# Fitting a helical minibinder to a hydrogenase maturation protease

A surface that mixes hydrophobic side chains with charged ones poses a double problem: a binder must cover the nonpolar groups without stranding the charges beside them. The site considered here, on a bacterial hydrogenase maturation protease, is such a surface, and the candidate is a helical minibinder of 79 residues. All structures and binding outcomes below are computational predictions, and none comes from an assay.

Target sequence: MDFTAAHTAPYAHPAPEARAKRVVVLALGNDILCDDGVGLFAARALRERYGDRAEIIETGEAGLALLELLEGYDAALILDATVTGKHPVGTVLEFAPEDFAVVRAPSPHYAGLPEVLDLARRMHLDFPRQIVILALEVEDPFTVREGLTPATAAAFPRFVAEAERRLQELLTSAKEA

Starting binder sequence: MSERLKKAYPIVLEGMEILIEYYEKKDPEVAEYLKVFLERLKRSYENGNEKALKRIMKFIIKILKKNKERMLKELEEAQ

Backbone model:
Amino acid sequence: MDFTAAHTAPYAHPAPEARAKRVVVLALGNDILCDDGVGLFAARALRERYGDRAEIIETGEAGLALLELLEGYDAALILDATVTGKHPVGTVLEFAPEDFAVVRAPSPHYAGLPEVLDLARRMHLDFPRQIVILALEVEDPFTVREGLTPATAAAFPRFVAEAERRLQELLTSAKEA
Amino acid sequence: MSERLKKAYPIVLEGMEILIEYYEKKDPEVAEYLKVFLERLKRSYENGNEKALKRIMKFIIKILKKNKERMLKELEEAQ
């Protein structure tokens, strides 16, 4: 009996999972609205190095569209701009999904994320169990203009570095049940 | 618009209408959200936006399949 392909280690180690962890980077915003594009620009900066290991999606859509964009992934990194008025421009803020509806910048992109998560649960959809939300406190997400304000641009490298650190954590951590 | 999409559209539409009716009894809030997805399906079809239609239809089909399995299990348990 030789089709066991005898080697030095005949028993197979239990595989931790049947399929690879699926990670999405979801950048929210509009790159014709000044600093509102900062999440999109960060995703573009990540795409060169991480586009073969994570799906990277840019969208100006909000609300229930997030349900279809996030369905089927194990983990999500969400990148956005915020204007809380409570932090200096350039502050990188991290939110838990449940905190998201409480602290909202005047940005239509976030409408209903807690409701989206509740709906995904109630509809029994495959939805990420790990969700990291990074938002940069920006100066001006309202003016119709391409490109970042100088104040926001000064913080951009740090925003990208933090986004990269969290993406690497999601890519290397085990799936959560 | 492709013939596959034209043939699939009325089937998916009917499936969504049935699912919405089911949720109106089970969870009316979910039913209201499903109506939003139904409206997006209709708009994508009416506008001839084939890319958007394929995306939303694929998502709706996933919803229908997961709920069909659950609805059938409920019917078996209720006998």

The target presents L64, L67, L119, M123 and L125, bordered by the acidic E61, E68, E71 and D126 and the basic R122. The binder meets them mainly with helices 2 and 3. Each mutant is made from the best design so far and compared with it.

## The charged rim

When it comes to R40K+K62R, predicted binding gets better. On binder helix 2, K40 forms salt bridges with the target's E61 and E68, as the arginine did. On helix 3, R62 takes over the lysine's packing and salt bridge with target E71. Because the partners are unchanged, the contacts do not explain the gain, and neither substitution can claim it alone. Both are carried forward.

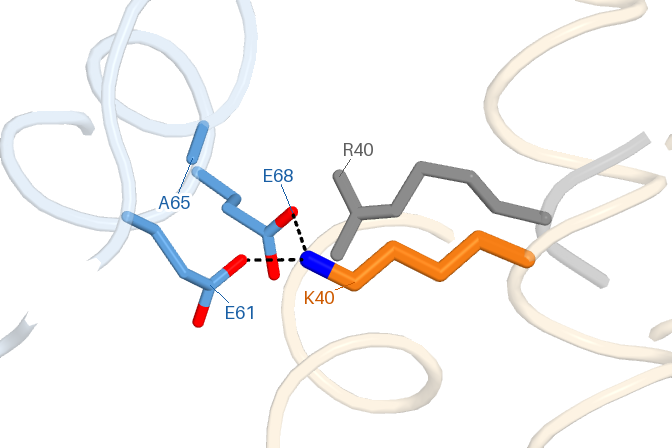
R40K near target E61, A65 and E68, with the old side chain gray, the new one orange and target residues blue. Here and below, any dashes link polar atoms that lie close in one sampled model; the description keeps to bonds found in a majority of the models.

The R70E mutant's affinity is estimated to be higher than that of the best design so far. This helix 3 position gives up a hydrogen bond to target H124 but still packs against it. Elsewhere, binder Y23 gains a hydrogen bond to the backbone of target R122, and binder V36 packs against target L64, so the benefit may be indirect. E70 is kept.

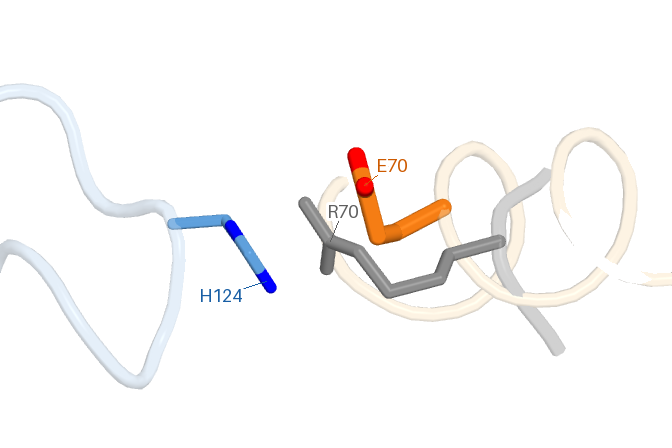
R70E beside target H124, with the old binder superposed on the new pose.

For R55P+E70P, modelled binding deteriorates sharply. Binder position 55 trades its salt bridge with target E68 for packing against L64 and A65, position 70 leaves target H124, and the binder shifts on the surface. Proline lacks the amide hydrogen that helical hydrogen bonding needs, so either substitution could distort helix 3. Neither is kept.

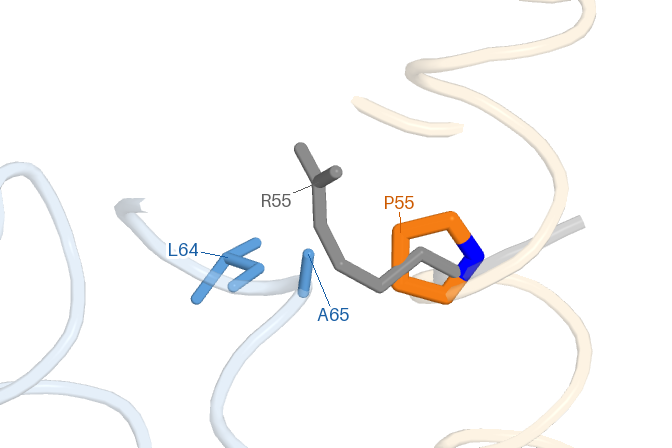
R55P with target L64 and A65, the old binder overlaid on the new pose.

## Helix 2 and the neighboring tyrosine

V30I is predicted to be unfavorable. Like valine, isoleucine at this helix 2 position packs against the target's R122 and M123. However, binder Y23 loses its hydrogen bond to the R122 backbone, and binder Y33 loses one to target E115. The extra methylene group may crowd a closely fitted spot and displace its neighbors. Valine stays.

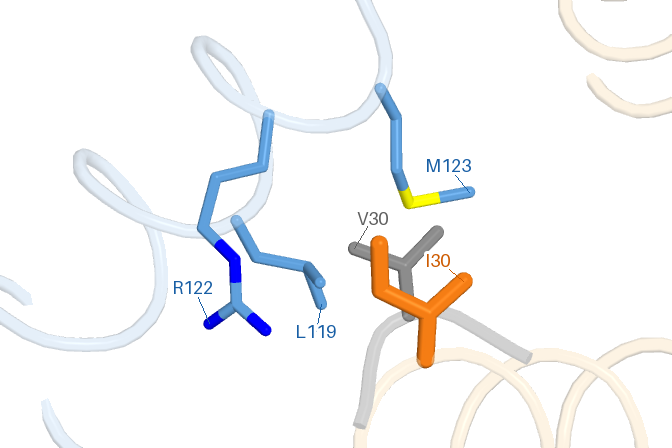
V30I among target L119, R122 and M123.

With K40P+K54R in place, the binder is expected to fall far short of the best design so far. No reliable bound arrangement emerges. Binder K40 had paired with target E68, whereas K54 on helix 3 had no stable target contact. Removing that charge while putting proline into helix 2 is the likelier cause, although the pair does not isolate it. Both are discarded.

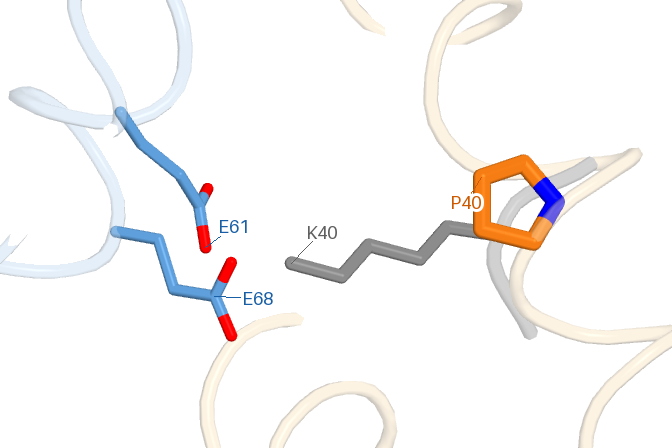
K40P near target E61 and E68, with the mutant superposed on the earlier design's pose.

Now, for Y23K, computed binding gets worse. The tyrosine on binder helix 1 had hydrogen-bonded to the backbone of target R122, while lysine only grazes R122 and H124. A flexible, positive side chain is plausibly a poor replacement for a rigid phenol next to an arginine. Tyrosine is retained.

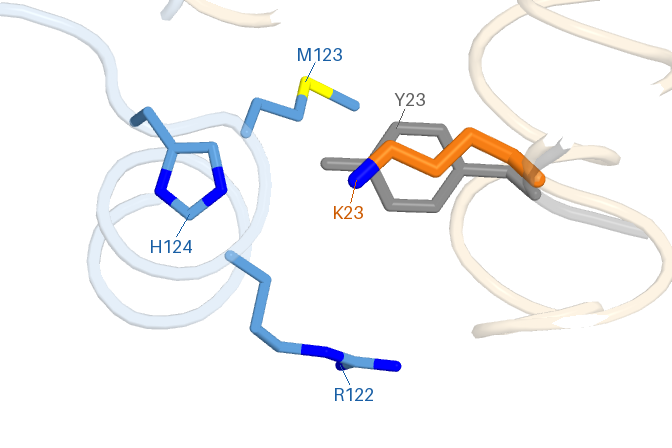
Y23K beside target R122, M123 and H124.

The affinity of V36T is estimated to be lower than that of the best design so far. Valine on binder helix 2 packs against target L64 and H109, but threonine makes only glancing contact with L64. The two side chains have nearly the same shape, which suggests that this spot prefers a methyl group to a hydroxyl. Valine remains.

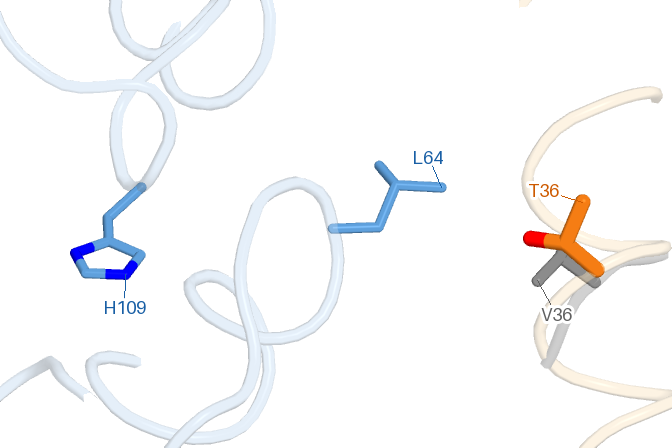
V36T next to target L64 and H109.

For V30Q, predicted binding deteriorates greatly. The binder's valine had rested against target R122 and M123, and with glutamine no convincing complex is found. Glutamine is both longer and polar. Together with V30I, this suggests that position 30 needs a small nonpolar side chain, and valine is again kept.

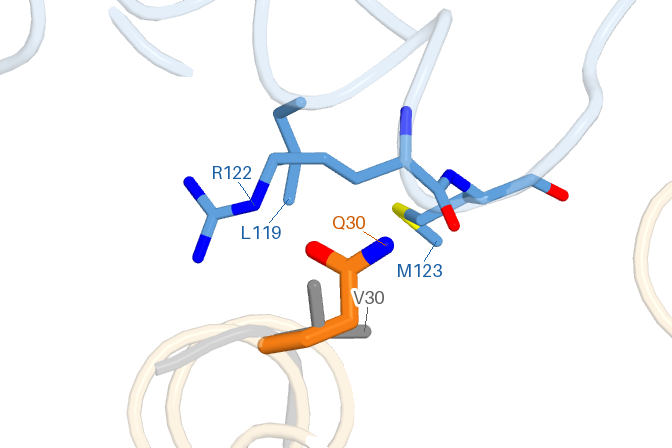
V30Q with target L119, R122 and M123, the mutant placed on the earlier design's pose.

## Polar contacts across the site

K40R, which restores the starting residue, is predicted to be strongly unfavorable. Arginine bridges target E61 and E68, where lysine in the best design so far pairs only with E68. Yet the binder shifts, losing the Y23 hydrogen bond to target R122 and the K66 salt bridge to target D126. The bulkier guanidinium group may reach its partners at the expense of the overall fit. Lysine stays.

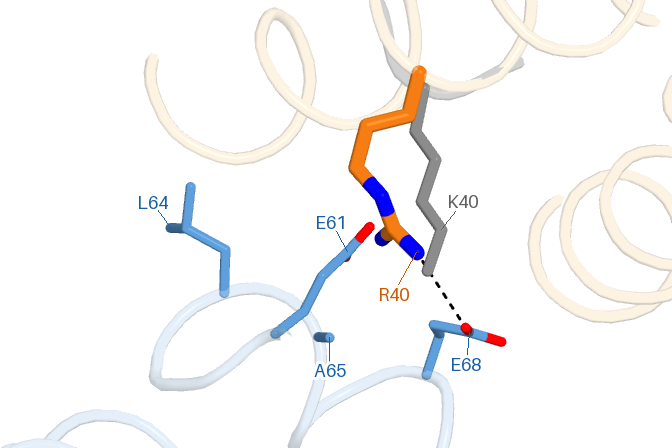
K40R among target E61, L64, A65 and E68, with the old binder overlaid on the new pose.

With Y23Q in place, the binder is expected to underperform the best design so far. Glutamine can form hydrogen bonds, but it neither reproduces the tyrosine's bond to the backbone of target R122 nor settles against the target elsewhere. Reach and rigidity seem to matter as well as polarity, and the substitution is dropped.

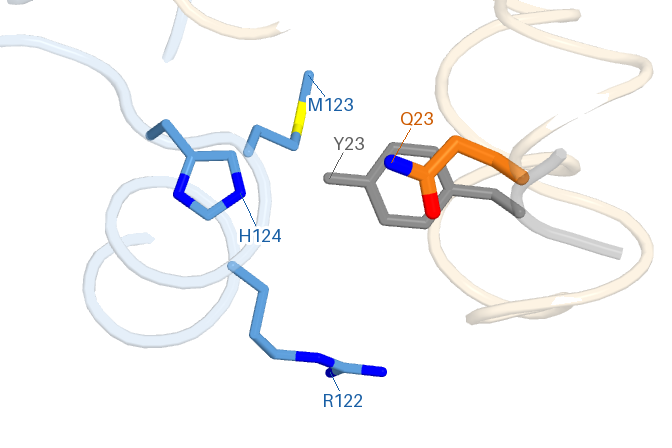
Y23Q near target R122, M123 and H124.

When it comes to Y33H+E70L, modelled binding gets much worse. Histidine on binder helix 2 still packs against target L64 and L119 but lacks the tyrosine's hydrogen bond to E115, while binder L70 still packs against target H124. The links from binder Y23 to target R122 and from binder K66 to target D126 also disappear. A smaller, more polar ring may cover the leucines less well, but the two effects cannot be separated. Neither substitution is kept.

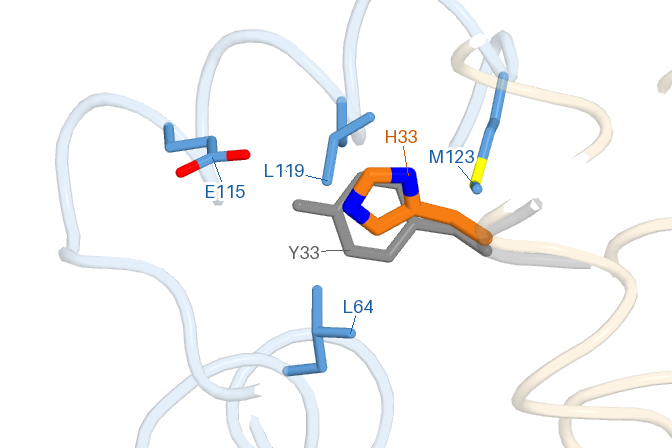
Y33H with target L64, E115, L119 and M123.

## Where helices 2 and 3 meet the target

The I56H mutant's affinity is estimated to exceed that of the best design so far. Isoleucine on binder helix 3 scarcely reaches target E68, whereas histidine packs against it and hydrogen-bonds with it, in part through backbone atoms. A polar ring plausibly suits this carboxylate better than a hydrocarbon does.

Neighboring contacts rearrange too. Binder Y33 loses its bond to target E115 but adds packing against L67 and M123, binder F37 moves from target L67 to E68, and binder V36 leaves target L64. H56 is carried forward.

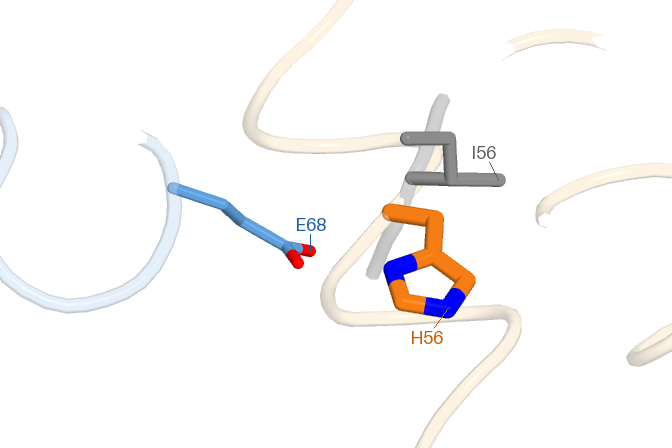
I56H beside target E68.

For L34R, predicted binding deteriorates steeply. Leucine on binder helix 2 packs against target M123, which arginine hardly touches. Binder Y33 also loses its packing with target L67 and M123, and binder K40 its salt bridge with target E61. Although some contacts form elsewhere, a charge appears poorly tolerated beside this nonpolar patch. Leucine stays.

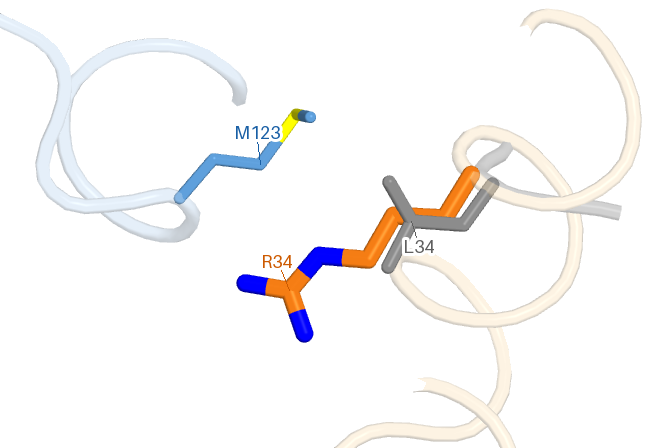
L34R near target M123, with the old binder superposed on the new pose.

F37P is computed to be highly unfavorable. The phenylalanine packs against target E68, but proline makes no lasting target contact. Binder K40 also loses its salt bridge to E68, and binder R55 its packing there. Removing a large ring and disturbing helix 2 probably both contribute, and phenylalanine is retained.

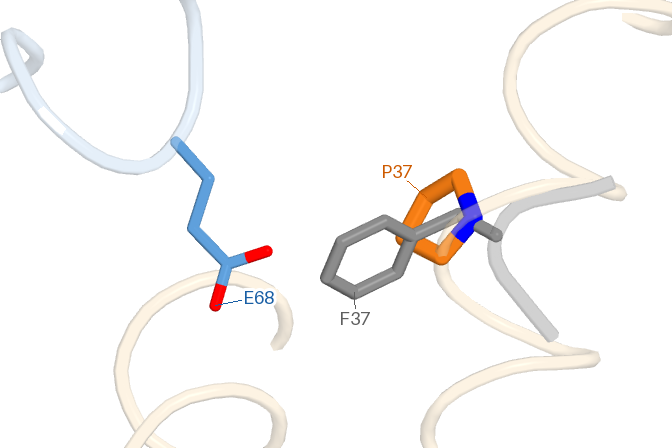
F37P next to target E68.

With Y23K in place, this time alongside H56, the binder is expected to underperform the best design so far. Here the tyrosine only brushes target R122, M123 and H124, and lysine likewise brushes R122 and H124, so direct contacts explain little. Binder E29 loses packing with target R122, and binder Y33 with target L67 and M123, hinting that Y23 helps position helix 2. Tyrosine stays.

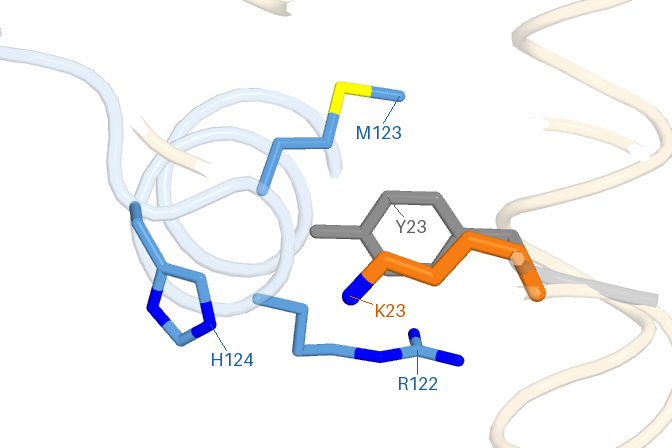
Y23K in the H56 background, with target R122, M123 and H124.

Now, for K54E+R62E, predicted binding gets better. Binder position 54 has no stable target contact before or after. Position 62 still packs against target E71 but loses its salt bridge, exchanging a like-charge neighbor, target R22, for the target's E71 and D126. Binder E70 also stops packing against target H124. These contacts do not readily explain the gain, and neither substitution can be credited alone. Both are kept.

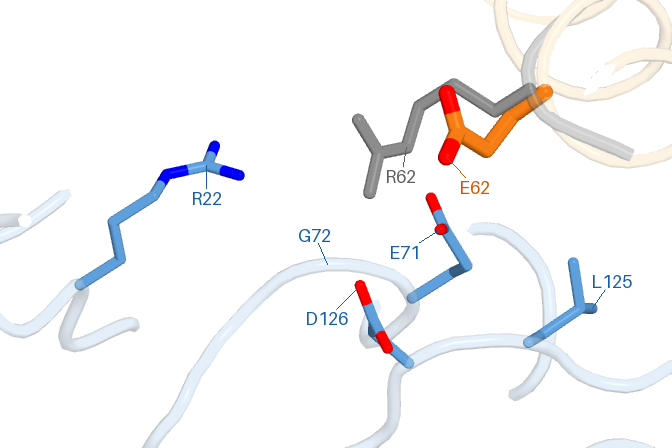
R62E among target R22, E71, G72, L125 and D126.

## The complete interface

The best design overall carries R40K+K54E+I56H+K62E+R70E relative to the start. It is predicted to bind far better than the starting design, with a confidently modelled interface.

Final binder sequence: MSERLKKAYPIVLEGMEILIEYYEKKDPEVAEYLKVFLEKLKRSYENGNEKALERHMKFIIEILKKNKEEMLKELEEAQ

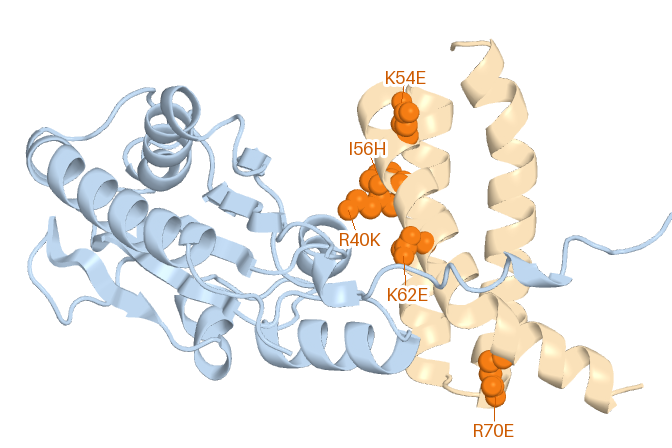
The final complex, with the target pale blue, the binder pale orange and side chains that differ from the start as orange spheres.

## What this target wants

The predictions favor a nonpolar center, with binder V30, Y33, F59 and I63 covering the target's L64, L67, L119, M123 and L125. Binder position 30 does best with compact valine, 34 and 36 with nonpolar residues, and 37 with its aromatic ring. Tyrosine is preferred at 23, where it can reach the backbone of target R122.

At the rim, target E68 is the main polar anchor, engaged by binder K40, R55 and H56. Lysine is favored over arginine at 40, and histidine over isoleucine at 56. Binder D27 and E29 pair with target R122, and binder K66 with target D126, though these positions were not varied. Glutamate is favored over arginine at binder position 70, and at 54 and 62 it is supported only as a pair.

The predictions argue against proline in the contacting helices, extra bulk at position 30, and polar or charged replacements for the nonpolar residues of helix 2. They also caution against adding a salt bridge at the cost of how the whole binder sits.